# Replacements in a minibinder against GldD

The target was the gliding motility lipoprotein GldD from Bacteroidota: MRAFWLSLSLLALLSACGEPYEPYPRPYGFHRIELPQSRSYARFETESCPFSFEYPDYGHLSRANADSCWADLAFPRYDLKWHITYRSQSQSGKTRSMHYEEYRRLIYKHSKKATQIKESPLSVSAGTGTLFEIYGNVGTPAQVFLADSSGEHVFMMSCYLQTALKNDSLQPVIQYMKEEMNHMLETFRWE

The starting design was an 86-residue minibinder: SLDKDDLEEIKDRLYQLKDENDDSDDDDDDDDIADKLPILIQMLMSSVLSEKQFDKWLSYDIDDSDDLSKLIDDIIEAADEAIDEL

Predicted structure:
């Protein structure tokens, strides 16, 4: 009976690390961050968003309003999120170029600690845009602007770190997430 | 377009960022707040912010905690005005 109760106490202690209030994780050093050994995907697809794409299936979709087309995809494993916004020209009254300029001005204003901002043109089956890679001690190392050929539909996504620390130990995670963003772009469709 | 539920969520996030800025030690938390703020502004950039308001927003010094608090207040006011127009 004593060994049975001691075993139950050990199991109860392990169960006390309950998932509903798990501590806010901080990134550890490089050797503690585990990247996936195999990659599998879910599809972002909602009734209110006129687009779909694939994302890593361990991501958690969060939407405050199912009728609106903005969302967070949380990746708690890496303390990282994809923030998604959408605009249409018919709703905003703004052209593709106006949306692009506003987004670009935001990026440059809020990336002052960047050592470099690299803009790469995007050309995918869904349309054209820009990949922004922000280097240095920054919280948003990658951002995407994508529009269809007419400019009616604009997709924007920011990859951002939740942690207060932005150090060299995160570079493998950032590089991995850029790979997953490339997969998202290759599977992106307007619906 | 943003409805009332969207604007209330944006406001809730803005109040959280303001509390973090008001409670922070100087350097580290201000950088994190400034990194998160443009996401919320991006959401409001449709019919809520005028081009003049956006230009004013870009004039703030986001490294200055007092300017950052004023910027957050201006954005909350814009969201409140949008809610009132609904």

The site combined target strands carrying H83, T85 and Y160, a helical stretch from E102 to H110, and loops around N65, W70 and K112. Binder helix 2 lay across the middle, with helix 1 near target W70 and helix 3 beside target R105 and K109.

All structures and binding outcomes came from computation, not measurement. Each mutant was built from and compared with the reference, the best design up to that point.

## 1. I39V and D63A

This pair gave a predicted loss. In helix 2, valine still met target H83 and Y160, but alanine at loop position 63 gave up the salt bridge to target K112 and hardly reached it. The pose also moved, and neither replacement could be blamed alone.

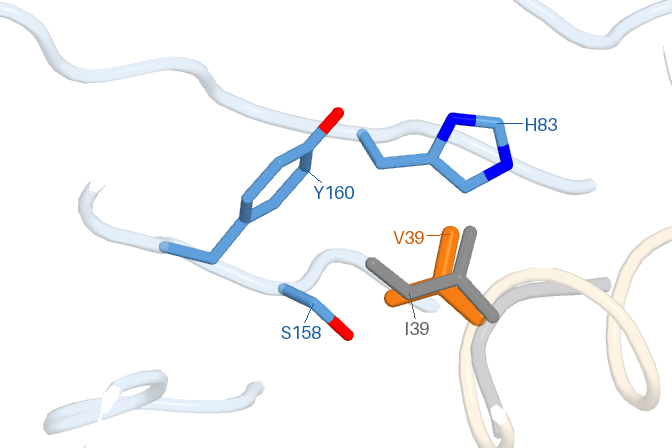
I39V beside target H83, S158 and Y160, with the old side chain gray, the new one orange and target residues blue. Only one of the repeated predictions is pictured each time, with dashes for its possible hydrogen bonds; the description keeps to bonds found in a majority of the models.

## 2. D3H

D3H improved predicted binding and became the reference. Near the binder's N-terminus, aspartate had hydrogen-bonded to target N65, whereas histidine lay against N65, D67 and S68. A polar ring may have suited this loop by covering more of it without placing a negative charge near D67.

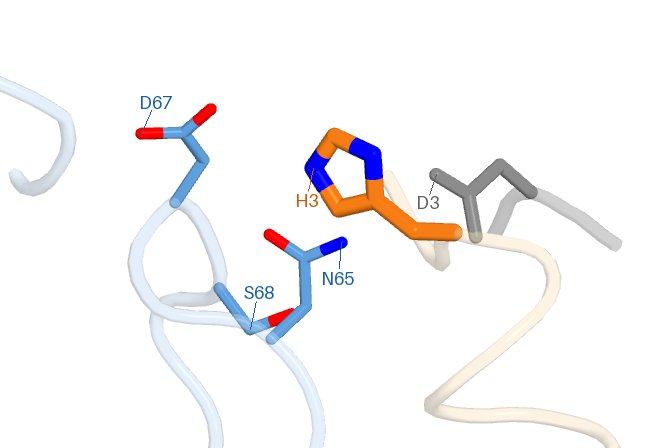
D3H with target N65, D67 and S68.

## 3. D35N

Predicted binding was unchanged with D35N. Like aspartate, asparagine at this helix 2 position rested against target G139 and hydrogen-bonded to its backbone, suggesting that the charge was dispensable.

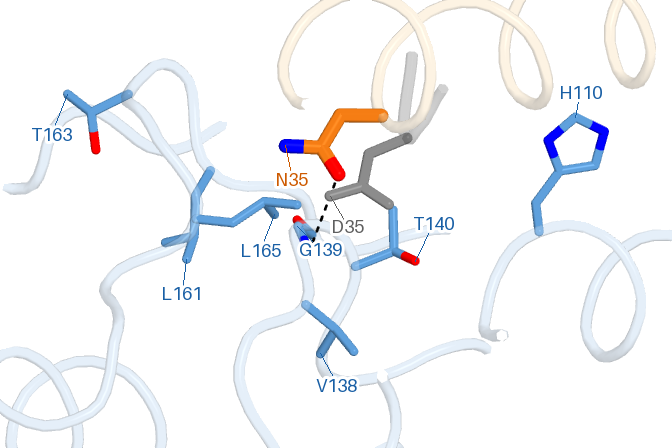
D35N near target H110, G139 and T140.

## 4. F54Y

F54Y brought a large predicted loss. The helix 3 phenylalanine had leaned on target E102 and R105, and the mutant could not be placed reliably. The added hydroxyl may have been hard to accommodate, though no contacts were available to show this.

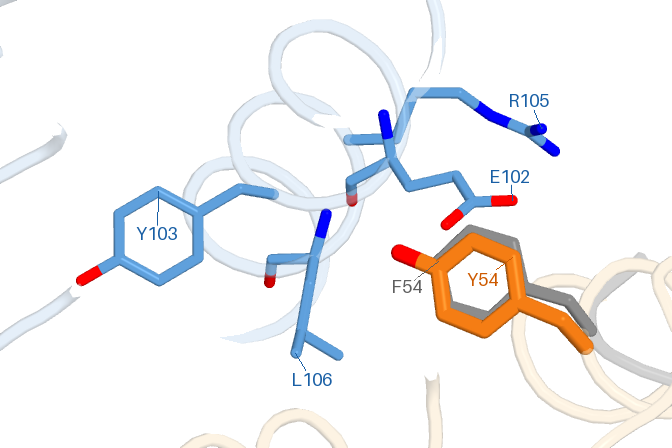
F54Y laid onto the earlier design's pose, with target E102, Y103, R105 and L106.

## 5. D32Q

With D32Q, the modelled interaction stayed about as strong. Aspartate in helix 2 had only grazed target Q162, T163 and A164. Glutamine settled against A164, apparently too peripheral a contact to matter.

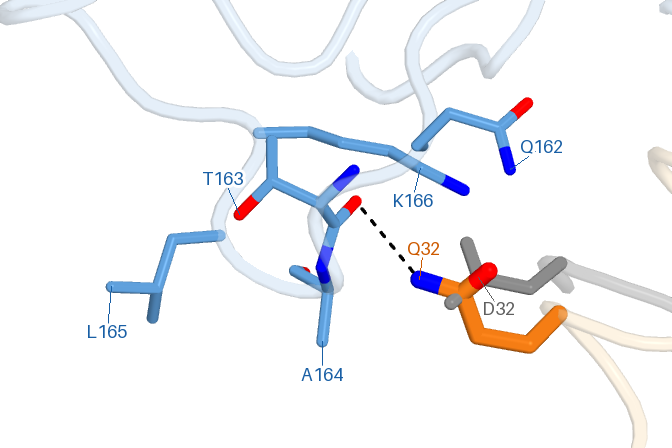
D32Q beside target Q162 through K166.

## 6. D6T and E9S

This double mutant was a much poorer predicted binder. In helix 1, D6 had hydrogen-bonded to target S68 and touched W70, while E9 met A64. Both replacements removed a negative charge, and without a dependable pose their effects could not be separated.

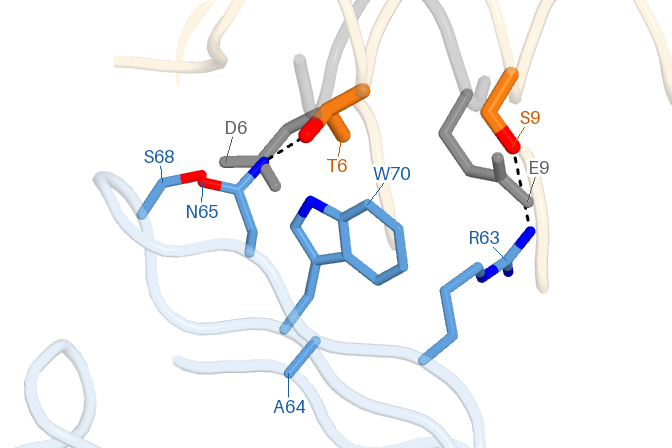
D6T and E9S with target A64, N65, S68 and W70.

## 7. D6F and A34R

Predicted binding was sharply reduced by D6F with A34R, and no convincing complex emerged. Phenylalanine could not reproduce the hydrogen bond from D6 to target S68. A34 in helix 2 had made a backbone hydrogen bond to target H110, where arginine added bulk and charge. Either change could have been responsible.

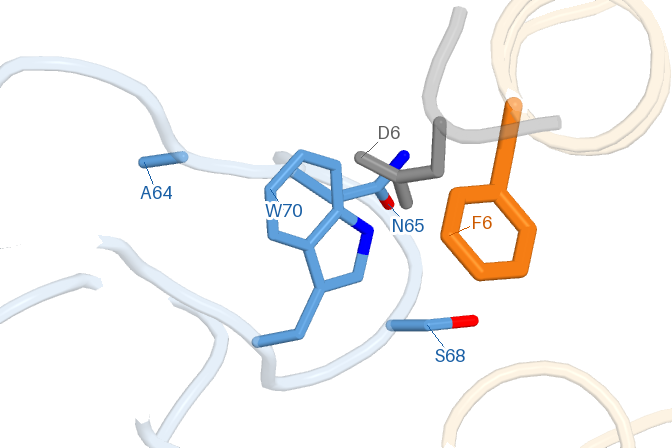
D6F with target A64, N65, S68 and W70.

## 8. H3L

The modelled interaction got much weaker with H3L. Histidine had covered target N65, D67 and S68, while the leucine mutant had no trustworthy pose. A purely nonpolar side chain was probably a poor match for that polar loop.

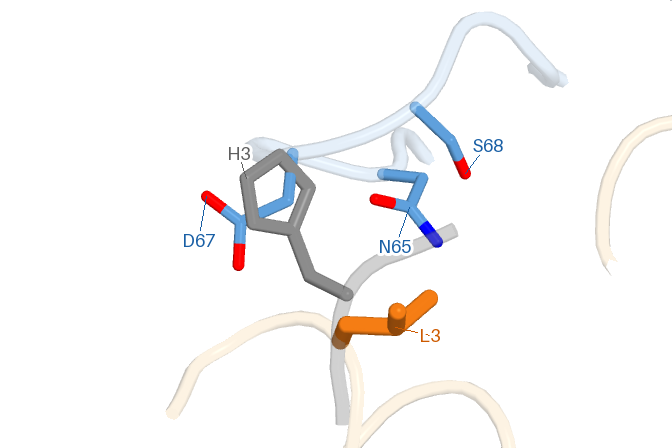
H3L beside target N65, D67 and S68.

## 9. I62W

I62W was a better predicted binder and took over as the reference, retaining H3. Both side chains at this binder loop position lay against target K109 and H110. The unchanged partners did not explain the gain, although a broad indole ring could plausibly cover lysine and histidine more fully.

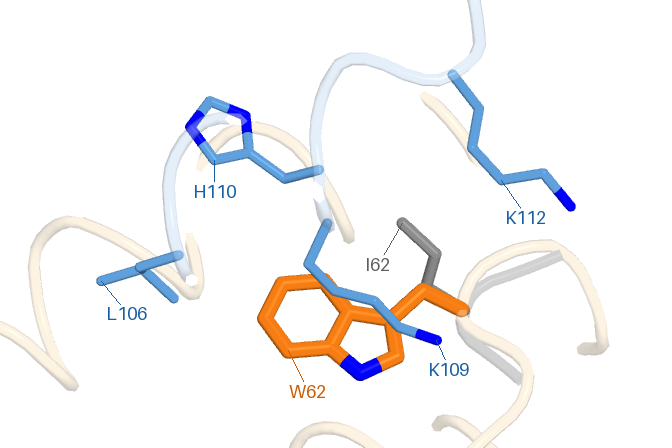
I62W with target L106, K109, H110 and K112.

## 10. F54L

F54L left predicted binding essentially level. Phenylalanine had touched target E102, R105 and L106, and leucine kept only E102, while binder Q42 picked up target T85. Taken with F54Y, this suggested that the position tolerated a smaller nonpolar group more readily than an added hydroxyl.

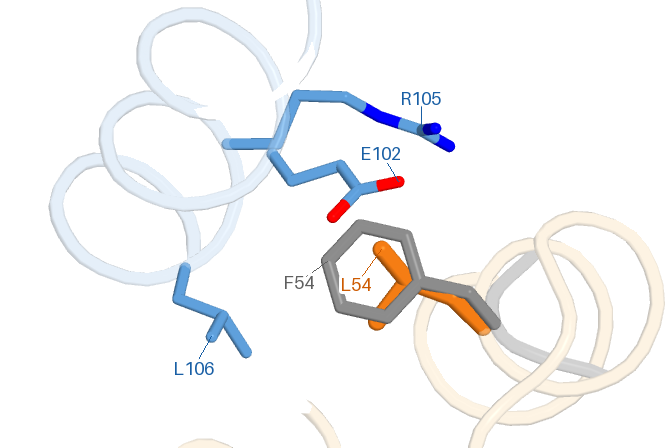
F54L with target E102, R105 and L106.

## 11. D6N and E9K

Together, D6N and E9K produced a large predicted loss. Asparagine touched target N65 and W70 but lacked aspartate's hydrogen bonds to S68 and W70. Lysine found no stable partner where glutamate had met A64 and W70. The binder shifted, and salt bridges from its R13 and D32 to target D72 and K166, respectively, disappeared.

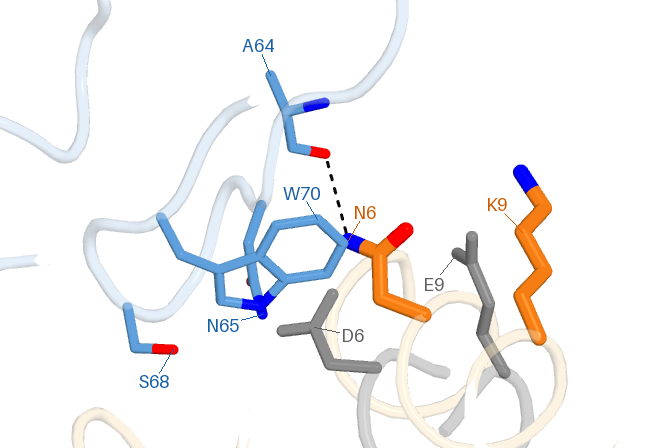
D6N and E9K with target A64, N65, S68 and W70.

## 12. L58V

L58V made no appreciable difference to predicted binding. In helix 3, valine lost leucine's packing against target R105 and K109, and binder P38 and W62 lost touch with target H110. The backbone hydrogen bond to K109 survived and may have mattered more than side-chain reach.

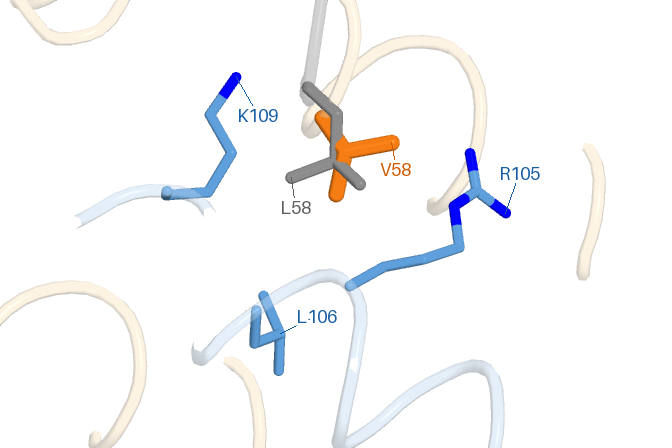
L58V beside target R105, L106 and K109.

## 13. D32E

The modelled interaction held steady with D32E. In this reference, D32 formed a salt bridge with target K166, whereas the longer glutamate merely brushed Q162 and T163. The bridge therefore seemed to contribute little.

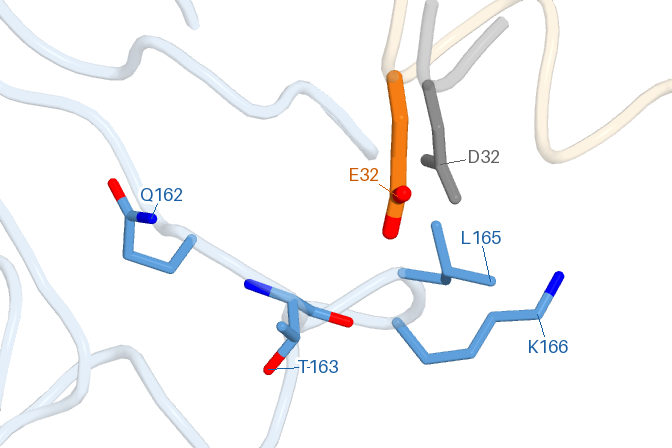
D32E with target Q162, T163, L165 and K166.

## 14. Q42M

Q42M was neither a predicted gain nor a loss. Methionine in helix 2 kept glutamine's contacts with target Y103 and L106 and added M156, a fitting nonpolar neighbor. Elsewhere, binder D32 lost its bridge to target K166 and binder M45 left target R87, possibly offsetting any benefit.

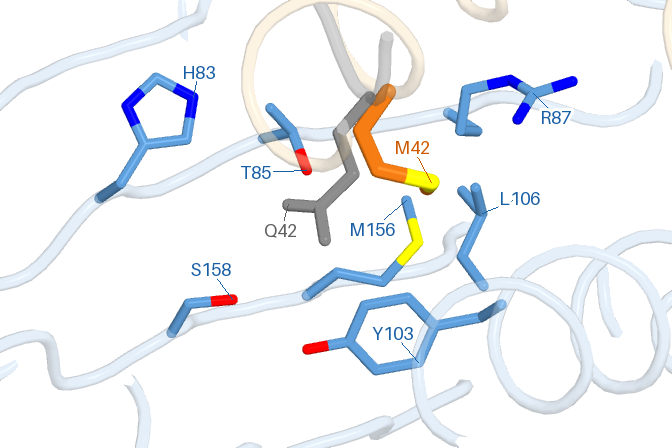
Q42M among target T85, Y103, L106 and M156.

## 15. D6V

On its own, D6V greatly reduced predicted binding. Valine still touched target W70 but could not hydrogen-bond to it or to S68. Binder M45 and W62 also lost target R87 and H110, respectively. This single replacement implicated aspartate's polar bonds as an anchor, consistent with every earlier mutant at position 6.

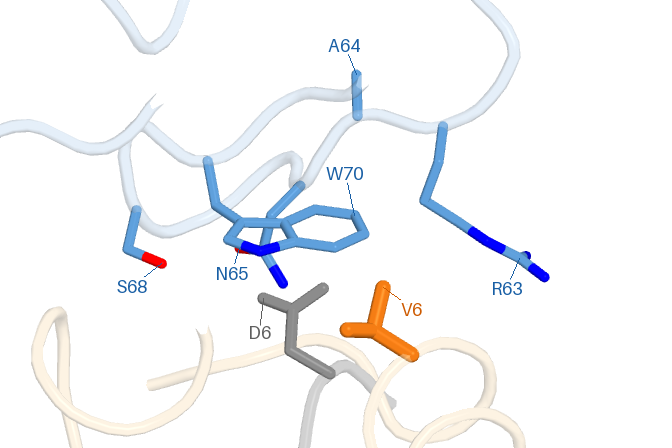
D6V with target N65, S68 and W70.

## 16. W62D

W62D made a far poorer predicted binder. Aspartate kept contact with target H110 and formed a salt bridge with K112, but gave up tryptophan's packing against K109. Nonpolar coverage appeared more valuable here than an exposed charge pair.

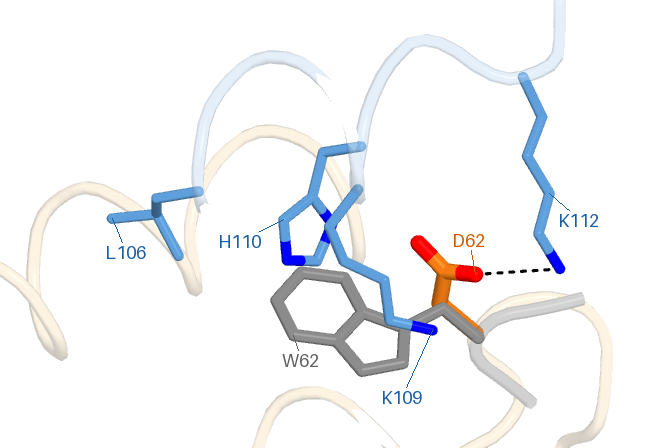
W62D with target K109, H110 and K112.

## 17. R13Y and D55H

The modelled interaction weakened greatly with R13Y and D55H. In helix 1, tyrosine lost arginine's salt bridge to target D72 and found no lasting substitute. In helix 3, histidine replaced the salt bridge to target R105 with a hydrogen bond. The pose moved, adding contacts at target W70 and S158 but pulling binder F54 off R105 and W62 off H110. The lost bridges were plausible causes, though neither was tested alone.

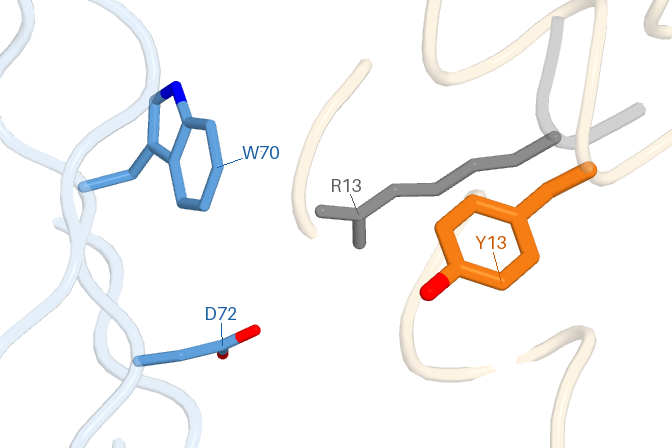
R13Y with target W70 and D72.

## 18. P38A and I39L

P38A with I39L delivered a large predicted gain and became the reference. Alanine kept proline's contacts with target L106 and H110. Leucine retained target H83 and Y160 and added a backbone hydrogen bond to H83. Binder D29 gained backbone hydrogen bonds to target K113 and N137, although binder D31 lost its bridge to K113 and binder R13 approached the like-charged target K81.

Both new residues favor helices more than those they replaced, so helix 2 may have seated better. The credit belonged to the pair.

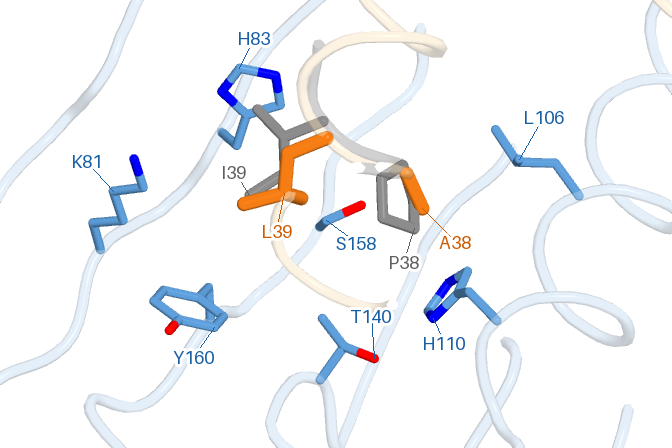
P38A and I39L with target H83, L106, H110 and Y160.

## The final design and what the target favored

The best design overall carried D3H, P38A, I39L and I62W. It was a far better predicted binder than the start, with a confidently modelled interface.

Its sequence was: SLHKDDLEEIKDRLYQLKDENDDSDDDDDDDDIADKLALLIQMLMSSVLSEKQFDKWLSYDWDDSDDLSKLIDDIIEAADEAIDEL

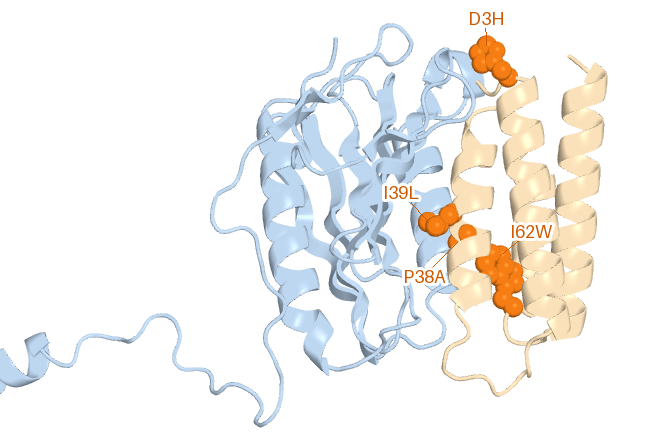
The final complex, with the target pale blue, the binder pale orange and side chains that differ from the start as orange spheres.

At the target loop from N65 to W70, the predictions favored histidine at binder position 3 and a hydrogen-bonding aspartate at 6. In the center they favored A38 and L39 together, facing target L106, H110, H83 and Y160. Against target K109 and H110, they preferred a large aromatic at binder position 62, while 54 accepted phenylalanine or leucine beside target E102.

The salt bridges from binder R13, D55 and D63 to target D72, R105 and K112, respectively, looked worth keeping, though the evidence came only from paired replacements. Binder positions 32, 35, 42 and 58 tolerated the modest changes tried.

The predictions argued against leucine at 3, replacing aspartate at 6, tyrosine at 54 and aspartate at 62, even when that last choice supplied a new salt bridge.